# Reviewing a minibinder against a dockerin domain-containing protein

R76, the last residue of the target chain, is the only charged side chain in the binding site reviewed here. The rest of the site is mostly oily or neutral. One helix supplies L51, N52, A55, L56, M58, V59, Q60, L62 and Q63, and a loop adds G11, N12, P13 and A14 at its edge, with Q35 on a nearby strand. The target is a dockerin domain-containing protein from Sphingobacterium.

Target sequence: MATQWYSFTGGNPADSNNYTAVGGTAPTCSSPTQQLCAIFTDNDVNGDADLNLIALEMVQALQSQANTTNVILKRR

The binder is an 82-residue minibinder.

Starting design: MKEKMKEMKKEMKEHPEFVKEIKEVAKEVAKDAPPADAMEVVVKKLPPKSLLFLVKLYDKFWEVFDEEGDESGDERIFRLLL

Structure prediction before any mutation:
Amino acid sequence: MATQWYSFTGGNPADSNNYTAVGGTAPTCSSPTQQLCAIFTDNDVNGDADLNLIALEMVQALQSQANTTNVILKRR
Amino acid sequence: MKEKMKEMKKEMKEHPEFVKEIKEVAKEVAKDAPPADAMEVVVKKLPPKSLLFLVKLYDKFWEVFDEEGDESGDERIFRLLL
Repeated sequence: MATQWYSFTGGNPADSNNYTAVGGTAPTCSSPTQQLCAIFTDNDVNGDADLNLIALEMVQALQSQANTTNVILKRR
Repeated sequence: MKEKMKEMKKEMKEHPEFVKEIKEVAKEVAKDAPPADAMEVVVKKLPPKSLLFLVKLYDKFWEVFDEEGDESGDERIFRLLL
């Protein structure tokens, strides 16, 4: 099972088509921590980001307006 | 801002299944938690599809939650769902 960083490209964050695989190194995300930038999660069955696996952590990061282990936020 | 509220309400109407599930969990949590803490508990009880719906609301409709008053964004969304 492969796990990597995915950069959010905009649009609907619930749509896996809006994420691009960027590999093992987290992308650079500008401060302050306000909106979704990147997530660290498994490839799903289609080779896209597994959003179900990371959904809770994504909500928690956005609620806190702070980065978590596997979710990075960026400025608006 | 009224336009963003309208858009968010339209999004909620298009996904009654997620809204209903979130409301049901929110009502149960409200029995034991003050509104300021409730959403933190609610999200831990939701399945991924409803969680992803909330991700969309927090990320795309942030202006609605940052608008006016002393209410936090979490309190605002909790109240709108109840």

In the starting design, helix 4 of the binder did most of the work. Its L51, L52, V55 and Y58 lay against the target's helix, while K56 and K60 reached the target's P13. V43 on helix 3 added an oily contact, and W62, in the loop after helix 4, covered the target's R76.

Structures and binding effects alike were computed, the effects from a structure prediction model's scoring of the interface; nothing was measured. Each variant below is compared with the baseline, meaning the best design up to that point.

## 1. P48→A and D74→N

P48, on helix 4 of the binder, rested against the target's N52. D74, on helix 5, made only a faint contact with the target's Q63. This variant replaced them with alanine and asparagine.

By the score it was level with the baseline, which stayed as it was. A48 kept the contact with the target's N52, N74 sat more firmly against Q63, and the binder's D59 now met P13. With the main contact at position 48 preserved, an even result is unsurprising.

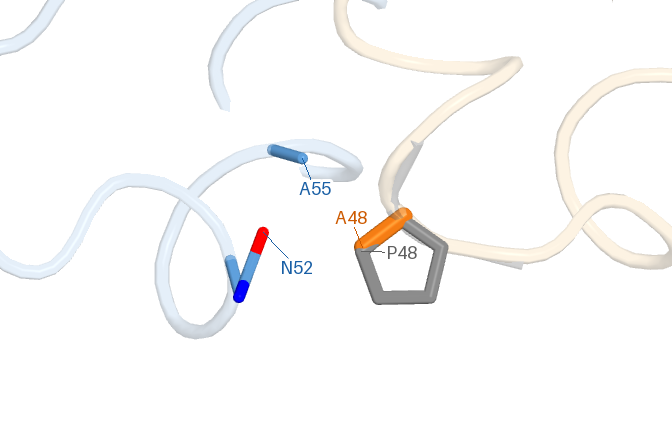
Close-up of P48→A near target residues N52 and A55, with the old side chain in gray, the new one in orange and the target in blue. Dashes in these pictures mark polar contacts in a single prediction; the text goes by what most predictions agree on, which may be fewer bonds.

## 2. L52→I, K56→N and D59→L

All three positions are on helix 4. L52 nestled among the target's A14, L51 and A55; K56 lay along N12 and P13; the side chain of D59 hydrogen-bonded to the backbone of the target's L36.

The variant ranked far lower than the baseline and was dropped. The model could not place it with confidence, so there are no new contacts to read. Isoleucine is as oily as leucine but branches closer to the backbone, so it may have filled the space differently; the other two replacements could equally be to blame.

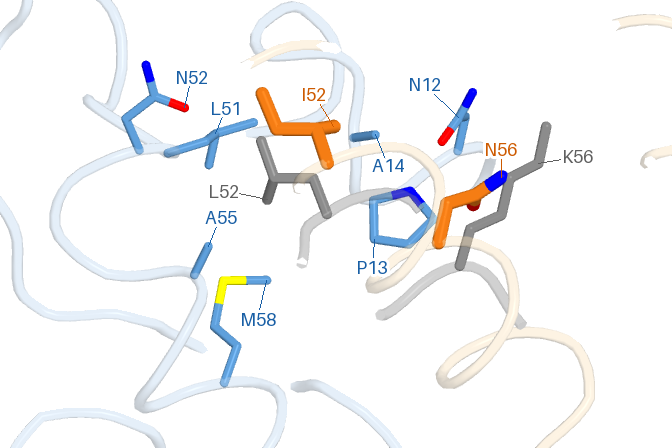
Close-up of L52→I and K56→N near target residues N12, P13, A14, L51, N52, A55 and M58.

## 3. V55→D and W62→Q

V55, in the middle of helix 4, touched four target residues: P13, M58, V59 and L62. W62 lay over the target's R76. Aspartate and glutamine took their places.

Binding was predicted to be severely impaired, and the baseline stood. Again the model offered no dependable placement. The likeliest inference is that a negative charge was a poor substitute for valine among such oily neighbors, though the loss of the tryptophan may have contributed.

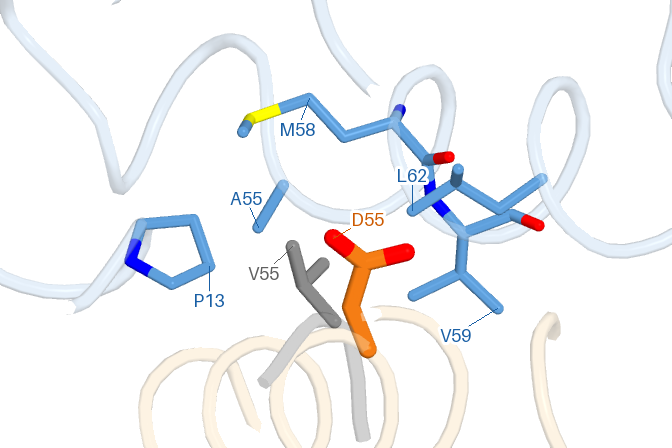
V55→D laid onto the earlier design's pose, near target residues P13, A55, M58, V59 and L62.

## 4. M39→I and L52→A

M39, on helix 3, grazed the target's Q63. L52 still held its place against the target's A14, L51 and A55. The replacements were isoleucine and alanine.

This variant was far inferior by the score, leaving the baseline unchanged. I39 made a fuller contact with Q63, and D59 picked up P13 and L62, but A52 kept only a trace of A14, and the binder's L51 lost V59. Alanine was probably too short to fill the space leucine had occupied.

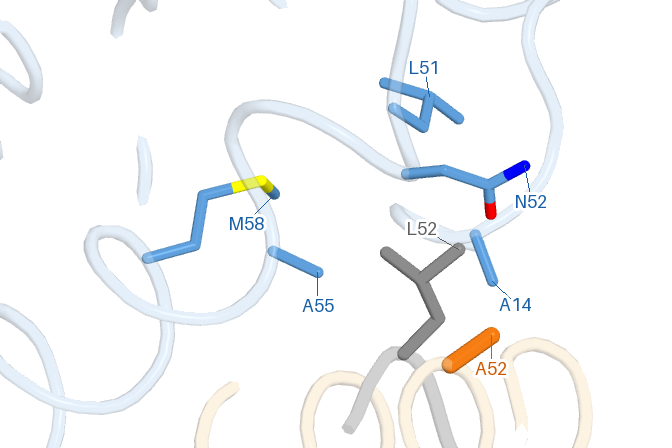
Close-up of L52→A near target residues A14, L51, N52, A55 and M58.

## 5. K56→S and D74→N

K56 lay against the target's N12 and P13, and D74 made its faint contact with Q63. Here the long, charged lysine gave way to a small, neutral serine, and D74 again became asparagine.

The pair was predicted to improve binding, and this variant became the new baseline. Its contacts do not explain the gain: S56 only brushed N12 and A14, N74 touched Q63 as lightly as before, and D59 exchanged its hydrogen bond to the target's L36 for contact with P13. Perhaps the lysine's charge had earned little beside neutral N12 and P13, but the pair was not separated.

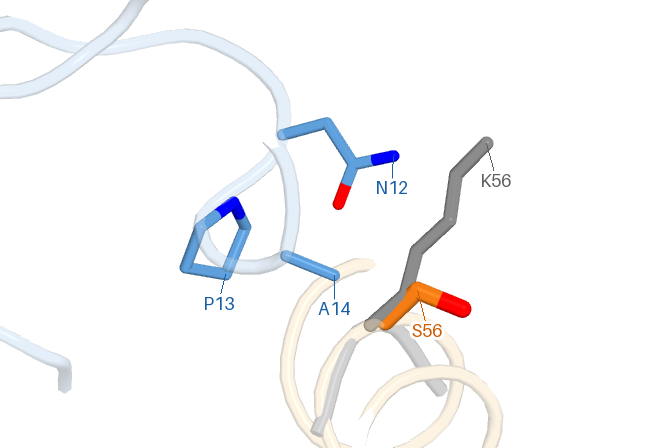
Close-up of K56→S near target residues N12, P13 and A14.

## 6. L51→I, L52→F and D59→E

The binder's L51 touched the target's A55, L56 and V59, its neighbor L52 touched A14, L51 and A55, and D59 now met P13. All three were replaced, two by other oily side chains and one by a longer acid.

The variant ranked far below the baseline, which was retained. Yet F52 kept all of leucine's contacts, and E59 touched P13, L36 and L62 while hydrogen-bonding to the backbone of L36. I51 lost L56, and V43 lost Q63. These modest losses do not account for so large a drop; the bulk of phenylalanine may have strained the fit.

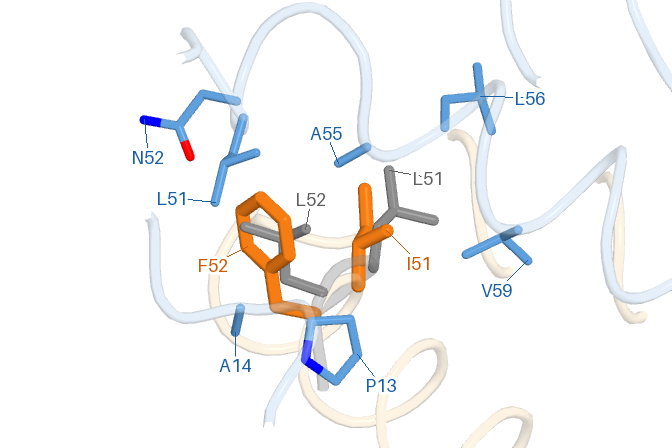
Close-up of L52→F and L51→I near target residues P13, A14, L51, N52, A55, L56 and V59.

## 7. E68→A, G69→P and G73→P

None of these binder residues had a lasting contact with the target. E68 and G69 are in a loop, and G73 is on helix 5.

Even so, binding was predicted to be much weaker, and the baseline was kept. The new residues made no target contacts either, and changes elsewhere were mixed: S56 reached P13, D59 regained its bond to L36, N74 met Q63 and V43 lost it. Contacts do not explain the result. Because proline restricts the backbone and is usually unwelcome within a helix, the binder's own fold may have suffered.

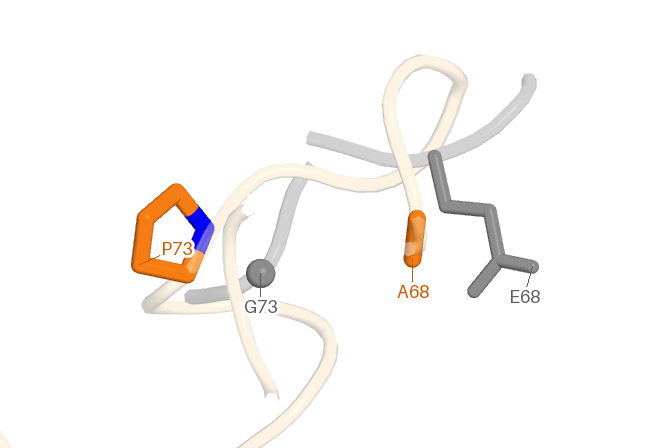
Close-up of G73→P and E68→A, with no target residue near enough to be drawn.

## 8. K49→L and L52→S

K49, on helix 4, had no steady contact with the target. L52 remained wedged against the target's A14, L51 and A55. Leucine replaced the first and serine the second.

By the score the variant was vastly inferior, and it was not carried forward. The model gave no trustworthy pose. Serine is both smaller and more polar than leucine, so it probably could not replace the oily contact, although K49→L cannot be cleared.

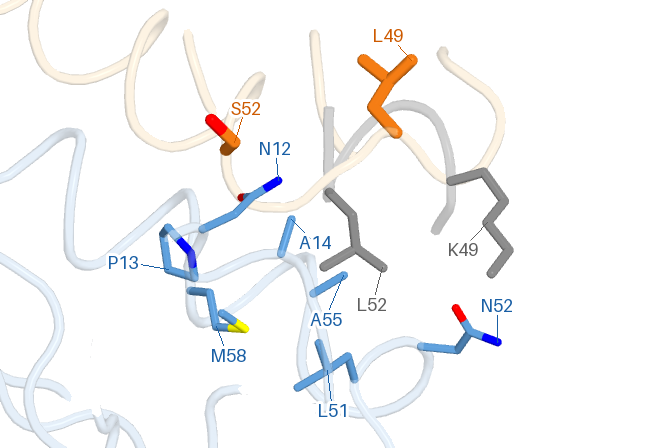
L52→S and K49→L laid onto the earlier design's pose, near target residues N12, P13, A14, L51, N52, A55 and M58.

## 9. K49→E, L51→G and L54→R

K49 was again a position without target contact. The binder's L51 covered the target's A55, L56 and V59, while L54, also on helix 4, just reached V59.

This variant, too, ranked far lower, and the baseline held. No reliable interface was predicted. Glycine has no side chain with which to cover the target's helix, which is a plausible cause, but the two new charges came with it.

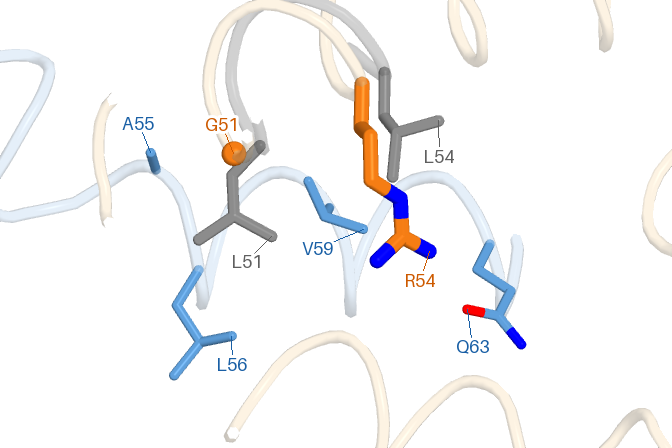
Close-up of L51→G and L54→R near target residues A55, L56, V59 and Q63.

## 10. V43→F, K49→Y and V55→A

V43, on helix 3, touched the target's L56, V59 and Q63. V55 touched P13, M58, V59 and L62, and K49 touched nothing on the target.

The combination was predicted to impair binding badly, so the baseline remained in place. F43 lost L56, Y49 still found no partner, and A55 kept only M58 of valine's four contacts. Alanine's smaller size offers a reasonable explanation for the losses at position 55.

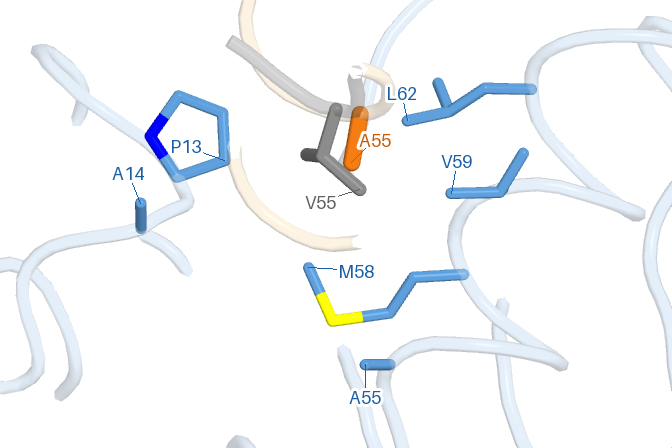
Close-up of V55→A near target residues P13, A14, A55, M58, V59 and L62.

## 11. M39→S, L51→V and Y58→T

M39 had its slight contact with the target's Q63, and the binder's L51 covered A55, L56 and V59. Y58, toward the end of helix 4, touched L62 and Q63 and also hydrogen-bonded to Q63. Each was replaced by a smaller side chain.

The outcome was a steep fall in rank, and the baseline was unchanged. S39 lost its contact, V51 lost L56, and T58 kept its hydrogen bond but no longer lay against Q63. Several small gains elsewhere did not compensate. The common thread may be lost bulk, with no way to say which position mattered most.

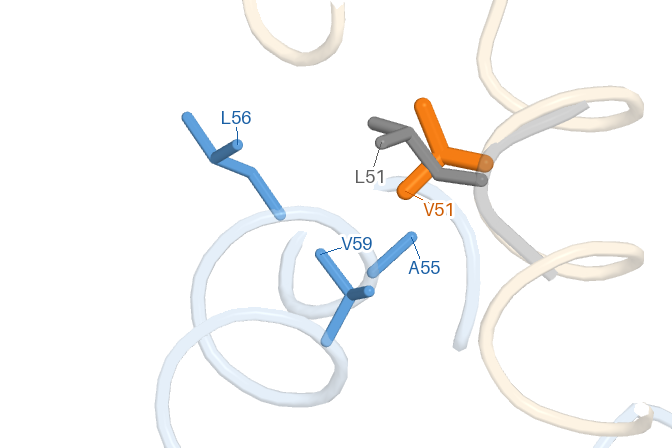
Close-up of L51→V near target residues A55, L56 and V59.

## 12. V43→Q, K49→S and W62→E

V43 touched the target's L56, V59 and Q63; K49 was idle; W62 lay over R76. The new residues were all polar, and E62 brought a negative charge toward the positive R76.

The variant was inferior by the score, though not drastically, and the baseline stayed. E62 did form a salt bridge with R76 and a hydrogen bond to the target's Q65, and Q43 hydrogen-bonded to Q63. But Q43 lost L56, and the binder's L52 lost A14. The new polar contacts apparently did not repay the oily ones given up.

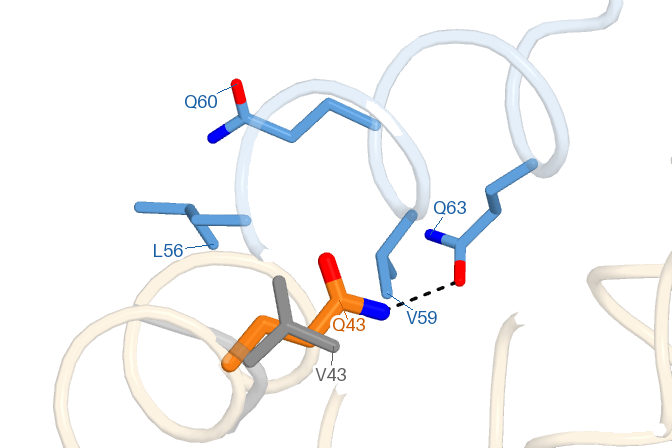
Close-up of V43→Q near target residues L56, V59, Q60 and Q63.

## 13. V43→M, L52→E and W62→D

V43 and W62 held the contacts just described, and L52 sat against the target's A14, L51 and A55. This time they became methionine, glutamate and aspartate.

Predicted binding collapsed, and the variant was set aside. With no confident placement, it is unknown whether D62 ever met R76. Glutamate's charge was probably ill suited to the oily surroundings of position 52, but the three replacements cannot be disentangled.

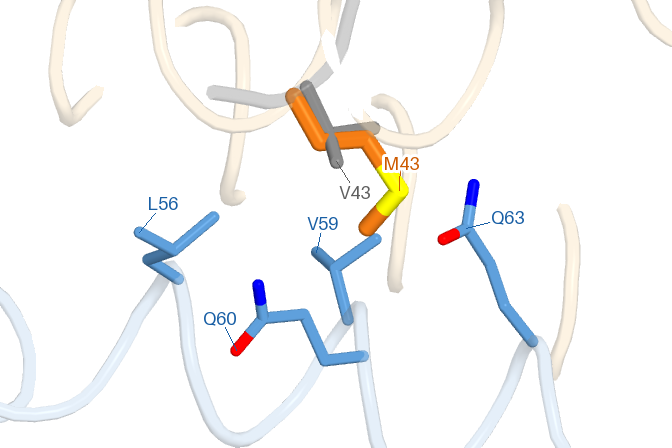
V43→M laid onto the earlier design's pose, near target residues L56, V59, Q60 and Q63.

## 14. E40→G, P48→A and L52→R

E40, on helix 3, had a marginal contact with the target's Q63. P48 rested on N52, and L52 occupied its usual place by A14, L51 and A55.

The variant ranked level with the baseline, which was not replaced. G40 and A48 kept the earlier contacts. R52 lost A55 but still touched the target's L51, and it hydrogen-bonded to N52 and to the backbone of A14. Arginine is long and can form several hydrogen bonds, which may have offset the loss of an oily side chain.

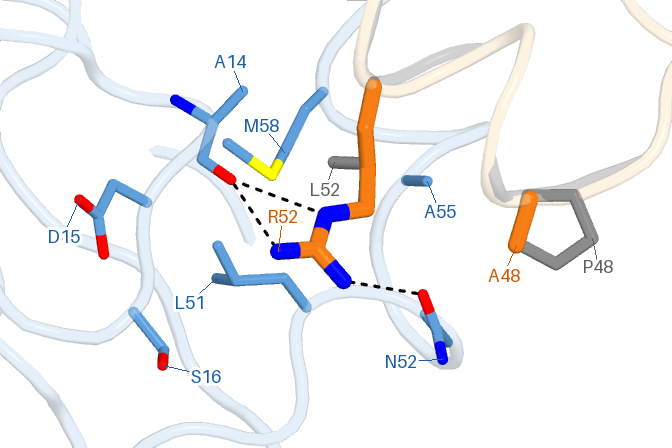
Close-up of L52→R and P48→A near target residues A14, D15, S16, L51, N52, A55 and M58.

## 15. L54→A, V55→T and S56→A

These are three consecutive residues on helix 4. L54 grazed the target's V59, V55 touched P13, M58, V59 and L62, and S56 skimmed N12 and A14.

The variant was predicted to bind far less well, and the baseline survived. The whole pose shifted: T55 kept only V59, A54 touched nothing, and V43 lost all its target contacts. A56 gained P13, and the binder's E11, H15 and F18 found new partners, to no avail. Threonine's added polarity may have suited the oily site at position 55 poorly.

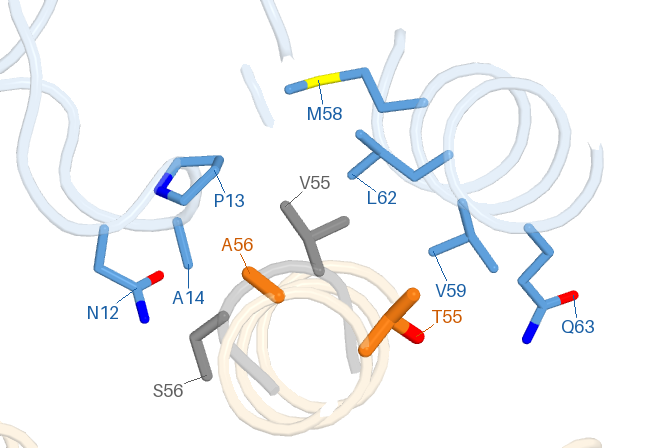
Close-up of V55→T and S56→A near target residues N12, P13, A14, M58, V59, L62 and Q63.

## 16. E40→L and D59→Q

E40 had its marginal contact with the target's Q63, and D59 lay against P13. Leucine and glutamine replaced them.

The variant ranked lower than the baseline, a plain loss rather than a collapse. L40 met Q63 more fully, and Q59 touched P13 and Q35 while hydrogen-bonding to the backbone of L36. W62, however, left R76. Losing that aromatic cover may have cost more than the new contacts gained, but this is uncertain.

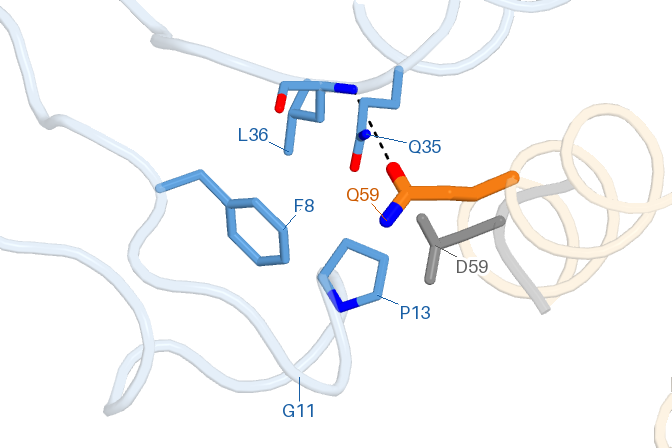
Close-up of D59→Q near target residues F8, G11, P13, Q35 and L36.

## 17. E24→A, A33→V and L51→Q

E24, on helix 2, and A33, in a loop, were both away from the target. The binder's L51 covered the target's A55, L56 and V59, and here it became a polar glutamine.

This variant was superior by the score and became the baseline. Q51 lost V59 but kept A55 and L56, and its side chain hydrogen-bonded to the backbone of L56. Y58 took up contact with V59, and N74 hydrogen-bonded to the backbone of Q63. Glutamine's ability to hydrogen-bond while still covering the helix may have helped, though the two distant replacements could have contributed.

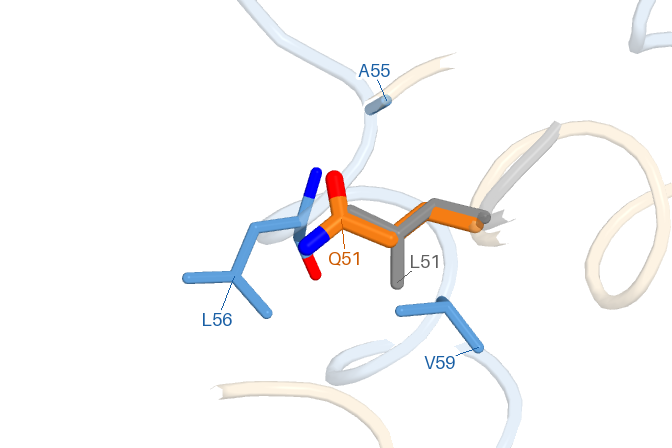
Close-up of L51→Q near target residues A55, L56 and V59.

## 18. Q51→E and L52→E

Q51 held its contacts with the target's A55 and L56, including the hydrogen bond, and L52 kept A14, L51 and A55. Glutamate replaced both.

The variant ranked far lower, so the baseline stood. The model could not settle on a pose. Two adjacent negative charges facing a largely oily surface are a likely cause, but their effects were not separated.

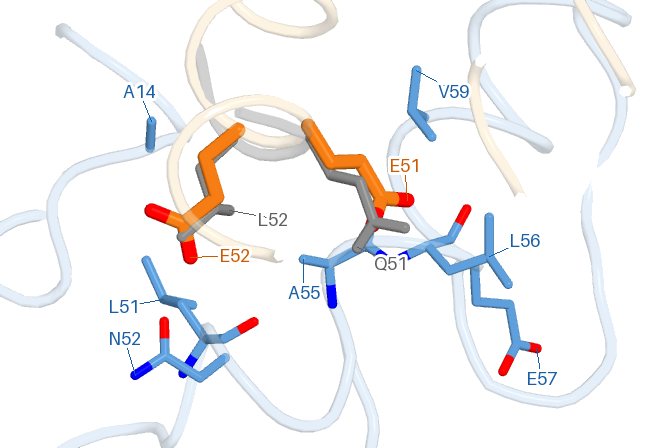
Q51→E and L52→E laid onto the earlier design's pose, near target residues A14, L51, N52, A55, L56, E57 and V59.

## The best design

The best design overall was the variant with E24→A, A33→V and L51→Q, built on the earlier K56→S and D74→N. It was predicted to bind far better than the starting design, with a confidently modelled interface.

Final design: MKEKMKEMKKEMKEHPEFVKEIKAVAKEVAKDVPPADAMEVVVKKLPPKSQLFLVSLYDKFWEVFDEEGDESGNERIFRLLL

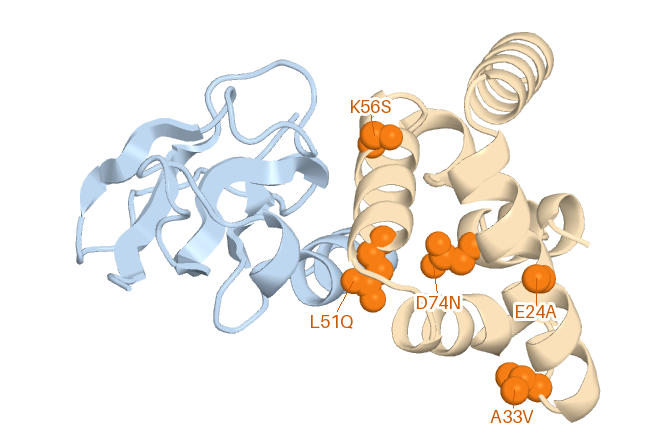
The whole final complex, with the target in pale blue, the binder in pale orange and the side chains that differ from the start as orange spheres.

## What this target wants from a binder

The predictions favor a compact, oily center on helix 4, with polar groups only where they find a partner. Position 55 wanted valine: aspartate, alanine and threonine all accompanied large losses. Position 52 favored leucine. Isoleucine, alanine, phenylalanine, serine and glutamate all appeared in failing combinations, while arginine held level, so length with hydrogen bonding may be an alternative there.

Position 51 favored glutamine, which covered the target's A55 and L56 and bonded to the backbone. Isoleucine, valine, glycine and glutamate fared badly in company. Valine at 43 and tyrosine at 58 are best kept, though only threonine was tried at 58.

At the edges, tryptophan at 62 remained the best cover for the target's R76; even a glutamate that formed a salt bridge came in a weaker variant. Aspartate at 59 outlasted leucine, glutamate and glutamine. Serine at 56 and asparagine at 74 arrived together in an improvement, so their shares are unknown. Position 48 tolerated alanine in two level variants.

What to avoid, on these predictions, is acid facing the oily helix, shortened side chains at 52 and 55, and prolines at 69 and 73 together. Nearly every lesson comes from combined replacements, so testing them singly would be the most useful next step.